Antibody edits at an arginine-rich site on an RNA-directed DNA polymerase

The most distinctive residue of this site was an arginine at the start of a positively charged loop, with another arginine and a lysine directly after it. The target was an RNA-directed DNA polymerase from Actinomycetes, possibly just one domain of it, and the binder was an antibody Fv. All structures and changes in binding described here were computed from predicted interfaces, and none was measured.

Target sequence: MSNPEQTKELVRRLLADTCEICQSSGEVEVHQIKALTELATFGEPLPDWTRIMRARRRKTLVVCRDCHDRVHHR

Starting design: VH: EVQLVESGGGLVQPGGSLRLSCAASGFTFYNYQISWVRQAPGKGLEWVASIWPEDGVKDYADSVKGRFTISADTSKNTAYLQMNSLRAEDTAVYYCARLDLMTFTFALWGQGTLVTVSS VL: DIQMTQSPSSLSASVGDRVTITCRASQDIYNYLAWYQQKPGKAPKLLIYSASSLQSGVPSRFSGSGSGTDFTLTISSLQPEDFATYYCQQDYSTPYTFGQGTKVEIK

Backbone model:
Amino acid sequence: MSNPEQTKELVRRLLADTCEICQSSGEVEVHQIKALTELATFGEPLPDWTRIMRARRRKTLVVCRDCHDRVHHR
Amino acid sequence: EVQLVESGGGLVQPGGSLRLSCAASGFTFYNYQISWVRQAPGKGLEWVASIWPEDGVKDYADSVKGRFTISADTSKNTAYLQMNSLRAEDTAVYYCARLDLMTFTFALWGQGTLVTVSS
Amino acid sequence: DIQMTQSPSSLSASVGDRVTITCRASQDIYNYLAWYQQKPGKAPKLLIYSASSLQSGVPSRFSGSGSGTDFTLTISSLQPEDFATYYCQQDYSTPYTFGQGTKVEIK
Repeated sequence: MSNPEQTKELVRRLLADTCEICQSSGEVEVHQIKALTELATFGEPLPDWTRIMRARRRKTLVVCRDCHDRVHHR
Repeated sequence: EVQLVESGGGLVQPGGSLRLSCAASGFTFYNYQISWVRQAPGKGLEWVASIWPEDGVKDYADSVKGRFTISADTSKNTAYLQMNSLRAEDTAVYYCARLDLMTFTFALWGQGTLVTVSS
Repeated sequence: DIQMTQSPSSLSASVGDRVTITCRASQDIYNYLAWYQQKPGKAPKLLIYSASSLQSGVPSRFSGSGSGTDFTLTISSLQPEDFATYYCQQDYSTPYTFGQGTKVEIK
């Protein structure tokens, strides 16, 4: 996100230092997508982490490295 | 051509039940969050419930939790609001709206359907 | 829950006037704010998203400003078709609350 206010909000989430998938503390990083439509395939089940992004209505997740590796493997 | 159409409103007694429908056309219903927003006569807008049709993730306003159930039938491109244990304060026009997935705002609304709860 | 407070509750203005409506959030909502217009008997119409971005098809006399807790909708030169009630809504977090509305009446 290039919007200053949305960047400010993301920094706050990074400073909270908590994985938004598993709730572990420490060493978090950002996963980002362009649009929530990237999360959907028509007629196919979505990975569980995509439901977290949808519920939060955000195109970013703040995640620990282990969860971030899982997101990339889909 | 893209549209939402609500139906199922009417007059019901307190304690009664009613099911509203929100029929979608002109877009891929499965991919979009659908919300219900209501407006009591002469009053403001109140968000009621939302659903993601693909995975069935739902959310409700506290004022309706335990009494209302949102659902979706992707084969019919239709969302539903099952309203039980209705009260006079549930009297409102009920709109359905589609969430824009880029901006997270409601640019697409139906025309609304009136629910009246009175003796 | 995040409370959204609009002011004024109503106003009367003449065609051509500059009209300003404010919306205050009970906590920081960054720029996660939308403005809607509603005419009697009609569904709401989105005007502004992300506090200041103009929705496609909305006349340029409408503008939004502000961030954090204080937001403003401005109509630079009021037109007869702008007679309506205006609502802000925060889309920062559930429950996605609306302001109570501001009714704009044309003299």

The prefixes H: and L: mark the antibody's heavy and light chains, and residues without a prefix belong to the target. Numbering runs sequentially along each chain and follows no antibody scheme.

In the starting model, that arginine, R57, took a hydrogen bond from H:Q33 and was surrounded by H:L99, H:F104 and L:Y96. CDR-H2 faced the helix carrying R51 and R54, while CDR-H3 covered L36 and T37. The light chain lay along the target's N-terminal stretch, from N3 to R12, and also reached R58. This design served as the current lead until a variant improved on it.

Trial 1 made the edit L:Y96->R in CDR-L3, and the modelled interface deteriorated. The tyrosine had rested against R57, whereas the arginine variant could not be placed on the target with confidence. Putting a positive charge beside R57, in place of a ring it could lean on, was a plausible cause.

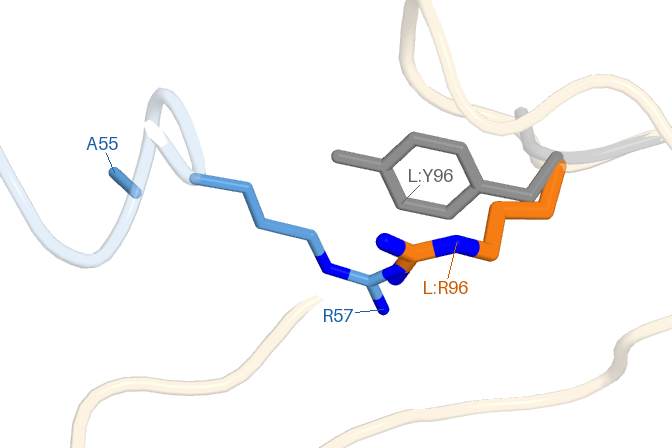
L:Y96->R near A55 and R57, overlaid on the earlier pose, with the old side chain in gray, the new one in orange and target residues in blue. Each close-up shows one of several predicted models, with close polar atoms joined by dashes; only those that persist from model to model count as bonds in the text.

Trial 2 combined H:Y30->A with L:Y96->E, and the result was a deterioration of the modelled interface. H:Y30 in CDR-H1 had lain against G43, and L:Y96 against R57. The variant had no reliable pose, so its contacts were unknown. Glutamate offered a charge complementary to R57, but the pair also removed two aromatic rings, and the cost could not be divided between the edits.

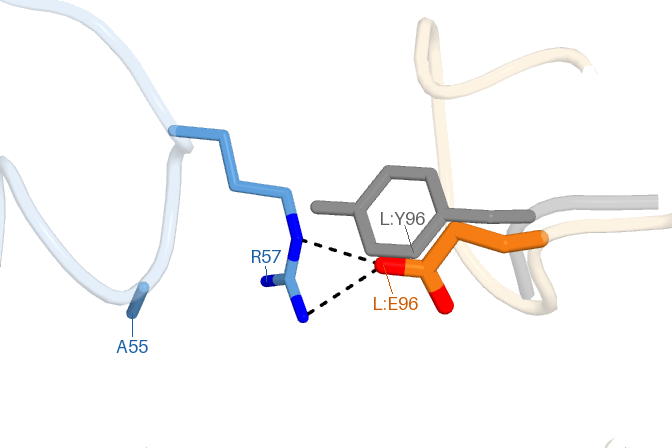
L:Y96->E beside target residues A55 and R57.

With L:Y92->R in trial 3, the modelled interface deteriorated sharply. This CDR-L3 tyrosine had linked two parts of the site, lying against E9 and hydrogen-bonding to R12 while also making a backbone hydrogen bond with R58. The variant's binding geometry was uncertain. Arginine might have paired with E9, but it probably suited a position so close to R12 and R58 less well than a neutral ring did.

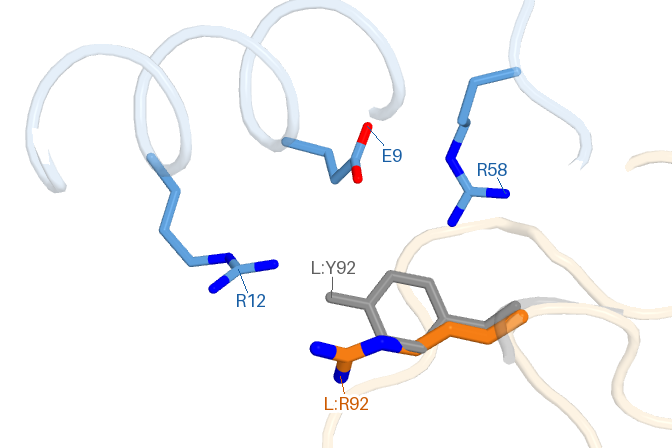
L:Y92->R overlaid on the earlier pose, with E9, R12 and R58.

Trial 4 introduced H:V57->L in CDR-H2 and improved the modelled interface. Valine had touched only R51, while the longer leucine reached R54 and A55 as well. The hydrocarbon stems of arginines offer nonpolar surface, and leucine seemed to cover this side of the helix more fully. Elsewhere, H:M102 gained a backbone hydrogen bond with K59, and H:E54 lost its salt bridge to R54. The variant became the current lead.

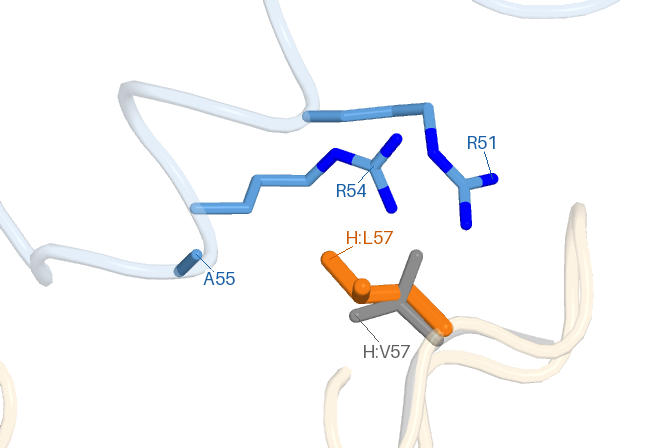
H:V57->L with target residues R51, R54 and A55.

In trial 5, H:Y32->K and L:Y96->W were made together, and the modelled interface deteriorated severely. H:Y32 in CDR-H1 had only grazed T37, and L:Y96 had sat against R57. No dependable pose emerged for the variant. Tryptophan kept an aromatic ring but may have been too bulky, and lysine added positive charge facing a largely basic site. Either edit could have been responsible.

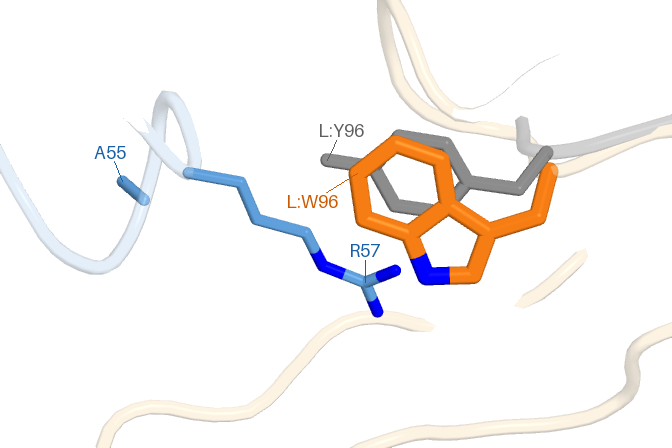
L:Y96->W overlaid on the earlier pose, near A55 and R57.

Trial 6 paired the reversion H:L57->V with L:N31->R, and the modelled interface deteriorated by a wide margin. The reversion gave up the leucine that had spanned R51, R54 and A55. In CDR-L1, L:N31 had hydrogen-bonded to N3 and Q6 and lain against E5 and Q6. The variant could not be positioned reliably. Trial 4 suggested that valine carried some cost, and a long arginine may also have crowded the start of the target's helix.

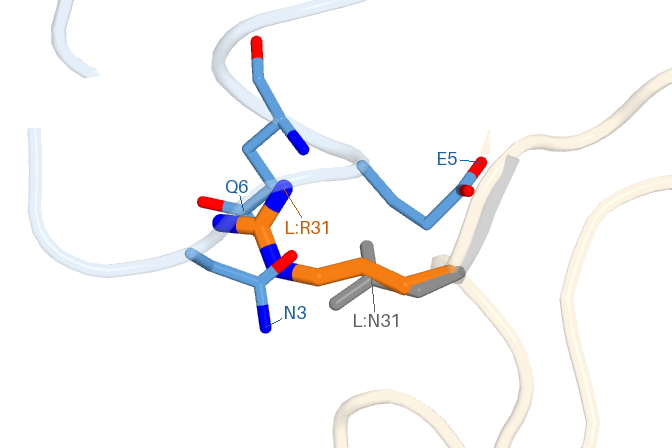
L:N31->R overlaid on the earlier pose, with N3, E5 and Q6.

Trial 7 made H:E54->S and L:N31->G, and the modelled interface improved greatly. In the current lead, H:E54 of CDR-H2 had rested on L46 and hydrogen-bonded to its backbone, whereas serine only brushed R54. Glycine gave up the hydrogen bonds of L:N31 and made just faint contact with N3, E5 and Q6. Elsewhere, H:Y30 reached P45, H:F106 met R57, and L:D28 formed a salt bridge with K8, although L:Y30 lost touch with E5 and L:Y32 with E9.

The contacts lost at the edited positions did not explain the gain. Smaller side chains may have let the antibody settle differently, but neither edit was tested alone. Both were carried forward in the current lead.

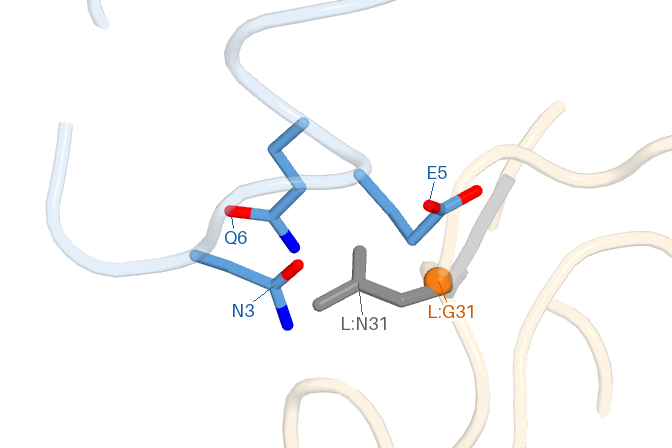
L:N31->G with target residues N3, E5 and Q6.

For trial 8 the edits were H:L99->F and L:Y92->R, and a steep deterioration of the modelled interface followed. H:L99 in CDR-H3 had bordered R57, while L:Y92 had lain against E9 and R58 and kept its backbone hydrogen bond with R58. The variant's placement was unresolved. Since L:Y92->R had been very costly by itself in trial 3, this result said little about phenylalanine at H:99.

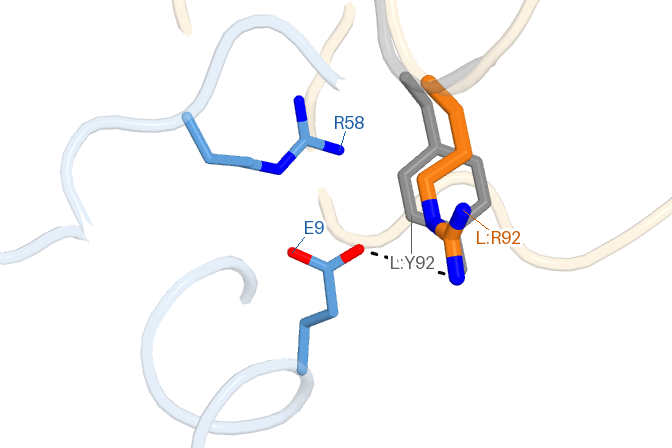
L:Y92->R beside target residues E9 and R58.

The modelled interface deteriorated in trial 9, which made the single edit H:L57->A. Leucine had covered R51, R54 and A55, but alanine kept no consistent contact with the target, and H:F106 lost its contact with R57. Together with the valine comparison, this suggested that the position needed a nonpolar side chain long enough to lie across the helix.

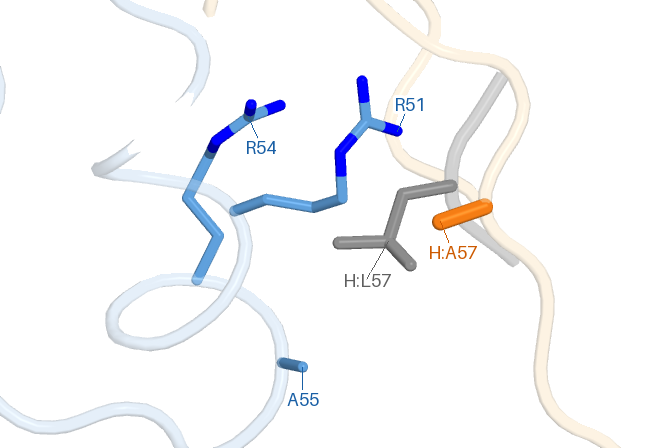
H:L57->A with target residues R51, R54 and A55.

Trial 10 tested L:Y32->R in CDR-L1, and the modelled interface deteriorated markedly. The tyrosine had lain against Q6 and R58, bridging the N-terminal helix and the basic loop. With arginine, no trustworthy pose was found. As at L:92, the likely explanation was the loss of a flat ring and the arrival of a like charge beside R58, which the nearby E9 apparently did not offset.

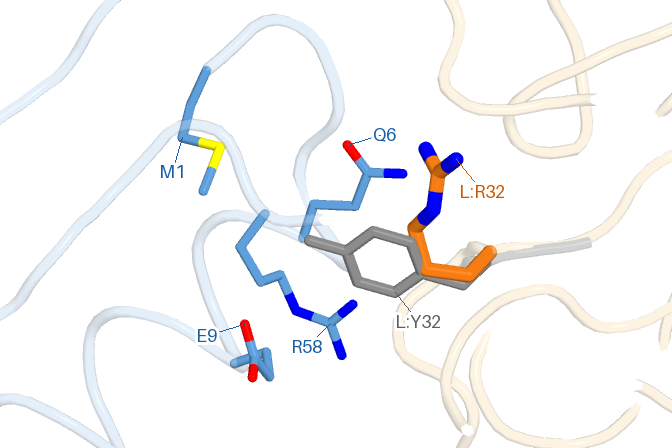
L:Y32->R overlaid on the earlier pose, with Q6, E9 and R58.

Trial 11 brought together H:F104->L and L:S52->F, and the modelled interface improved. In CDR-H3, leucine kept the same partners as phenylalanine, namely L36, R57, R58 and K59. In CDR-L2, serine had made no lasting contact, while phenylalanine lay against N3 and E5. H:W52 gained a hydrogen bond to the backbone of R54, and L:Y32 recovered its packing and hydrogen bond with E9. Meanwhile H:Y30 left P45, and L:S67 left E5.

The added surface at L:52 was the more visible change, although a better fit of leucine at H:104 could also have contributed. Both edits joined the current lead.

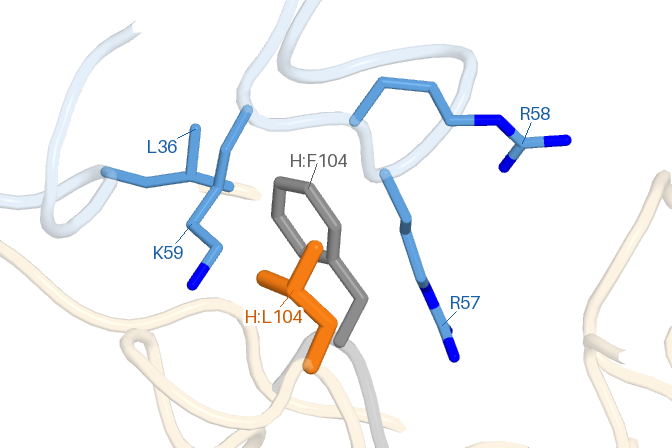
H:F104->L among target residues L36, R57, R58 and K59.

After H:W52->E and L:Y30->K in trial 12, the modelled interface deteriorated heavily. H:W52 in CDR-H2 had rested on L36 and R54 and hydrogen-bonded to the R54 backbone. L:Y30 in CDR-L1 had covered K8, E9 and R12, with a hydrogen bond between its backbone and that of Q6. The variant gave no credible pose. Glutamate was probably a poor partner for nonpolar L36, and lysine may have been repelled by K8 and R12, but their effects were not separated.

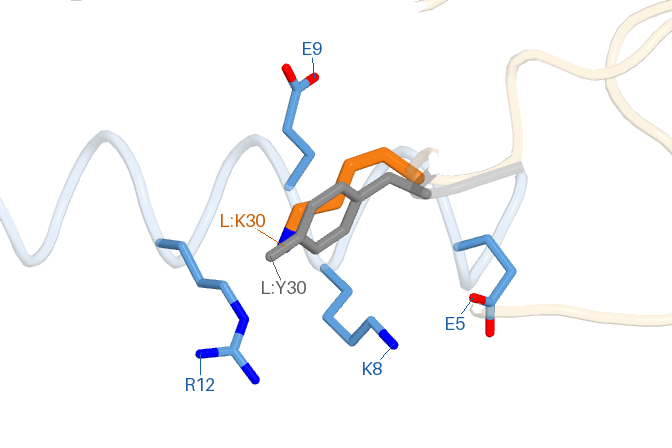
L:Y30->K overlaid on the earlier pose, with E5, K8, E9 and R12.

Trial 13 made H:N31->W and L:S93->D, giving an improvement in the modelled interface. The asparagine in CDR-H1 had touched only A40, whereas tryptophan spread across A40, E44 and L46, and neighbouring H:Y30 gained contact with E44. A broad ring plausibly suited this partly nonpolar patch. Neither serine nor aspartate at L:93 in CDR-L3 engaged the target steadily. The contacts therefore pointed toward the tryptophan, though a longer-range effect of the added negative charge could not be excluded. The current lead took on both edits.

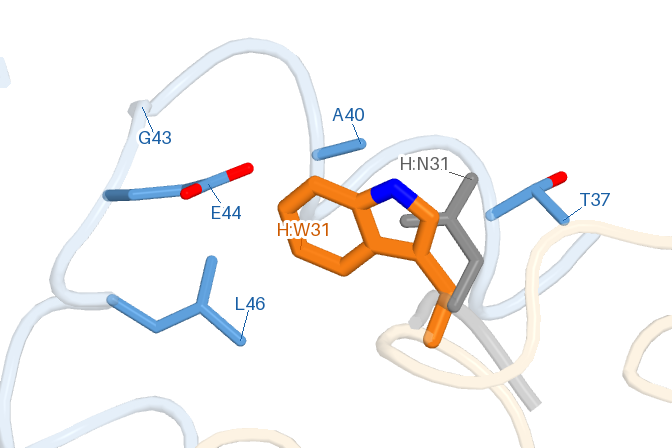
H:N31->W with target residues T37, A40, G43, E44 and L46.

Trial 14 coupled H:L104->I with L:Y30->H, and the modelled interface deteriorated substantially. H:L104 had nestled among L36, R57, R58 and K59. L:Y30 had lain on K8 and E9 and hydrogen-bonded to R12, alongside its backbone bond with Q6. The variant's pose was too uncertain to read. Isoleucine branches closer to the backbone than leucine and histidine is shorter than tyrosine, so either could have spoiled the fit.

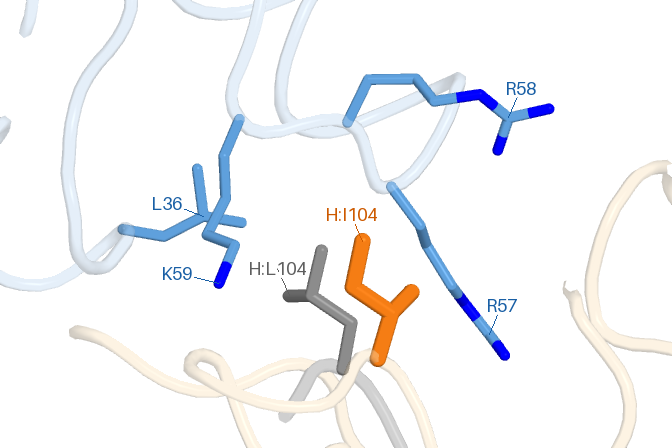
H:L104->I overlaid on the earlier pose, with L36, R57, R58 and K59.

In trial 15, H:S50->N accompanied L:Y30->H, and the modelled interface showed a large deterioration. H:S50 in CDR-H2 had hydrogen-bonded to R57, but asparagine made only glancing contact. Histidine kept the backbone bond with Q6 and the contact with E9, yet lost K8 and the hydrogen bond to R12. The L:D28 salt bridge to K8 also disappeared, as did the contacts of L:F52 and L:G68 with E5. Histidine's presence in two much poorer variants hinted that tyrosine's reach mattered, although it was never tested alone.

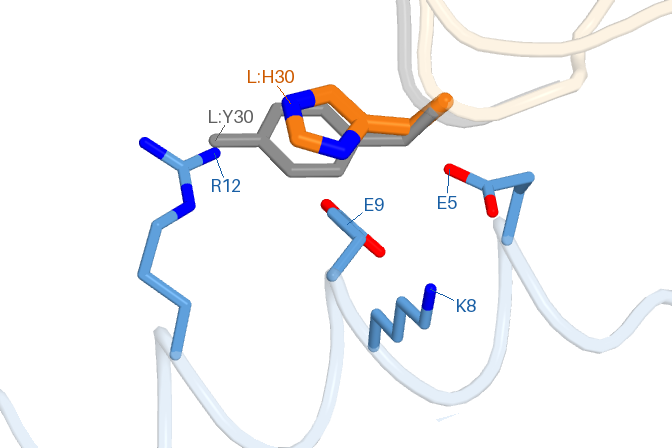
L:Y30->H with target residues E5, K8, E9 and R12.

The best design overall was the one from trial 13. It carried H:N31->W, H:E54->S, H:V57->L, H:F104->L, L:N31->G, L:S52->F and L:S93->D. Its modelled interface was greatly improved over the start and was predicted with confidence.

Final design: VH: EVQLVESGGGLVQPGGSLRLSCAASGFTFYWYQISWVRQAPGKGLEWVASIWPSDGLKDYADSVKGRFTISADTSKNTAYLQMNSLRAEDTAVYYCARLDLMTLTFALWGQGTLVTVSS VL: DIQMTQSPSSLSASVGDRVTITCRASQDIYGYLAWYQQKPGKAPKLLIYSAFSLQSGVPSRFSGSGSGTDFTLTISSLQPEDFATYYCQQDYDTPYTFGQGTKVEIK

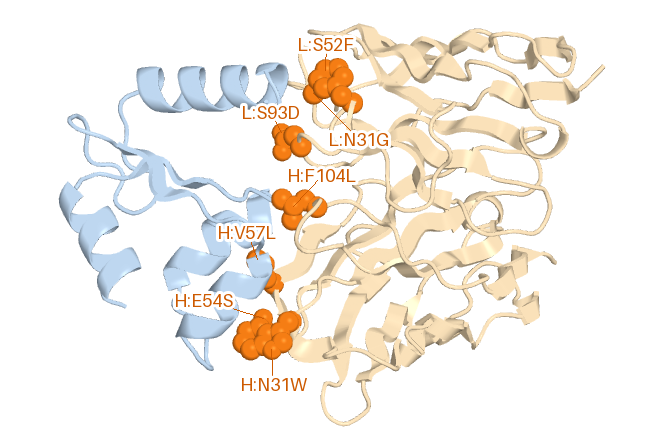
The whole final complex, with the target in pale blue, the binder in pale orange and side chains that differ from the start as orange spheres.

The predictions favored meeting this charged site largely with neutral aromatic and aliphatic side chains. Around R57, they favored hydrogen bonds from H:Q33 and H:S50, within a wall formed by H:L99, H:L104, H:F106 and L:Y96. On the R51 to A55 helix, leucine at H:57 outperformed both valine and alanine, beside a tryptophan at H:52 and an aspartate at H:55 that paired with R51 and R54. Tyrosines at L:30, L:32 and L:92 carried much of the contact with the N-terminal helix and R58. With less certainty, because the edits came in pairs, the predictions also favored large rings at H:31 and L:52 and small residues at H:54 and L:31.

The clearest things to avoid were arginine in place of the tyrosines at L:32, L:92 or L:96, and a shorter side chain at H:57. Variants that replaced H:W52, H:S50 or L:Y30, or put isoleucine at H:104, were also predicted to be much poorer, though each included a second edit.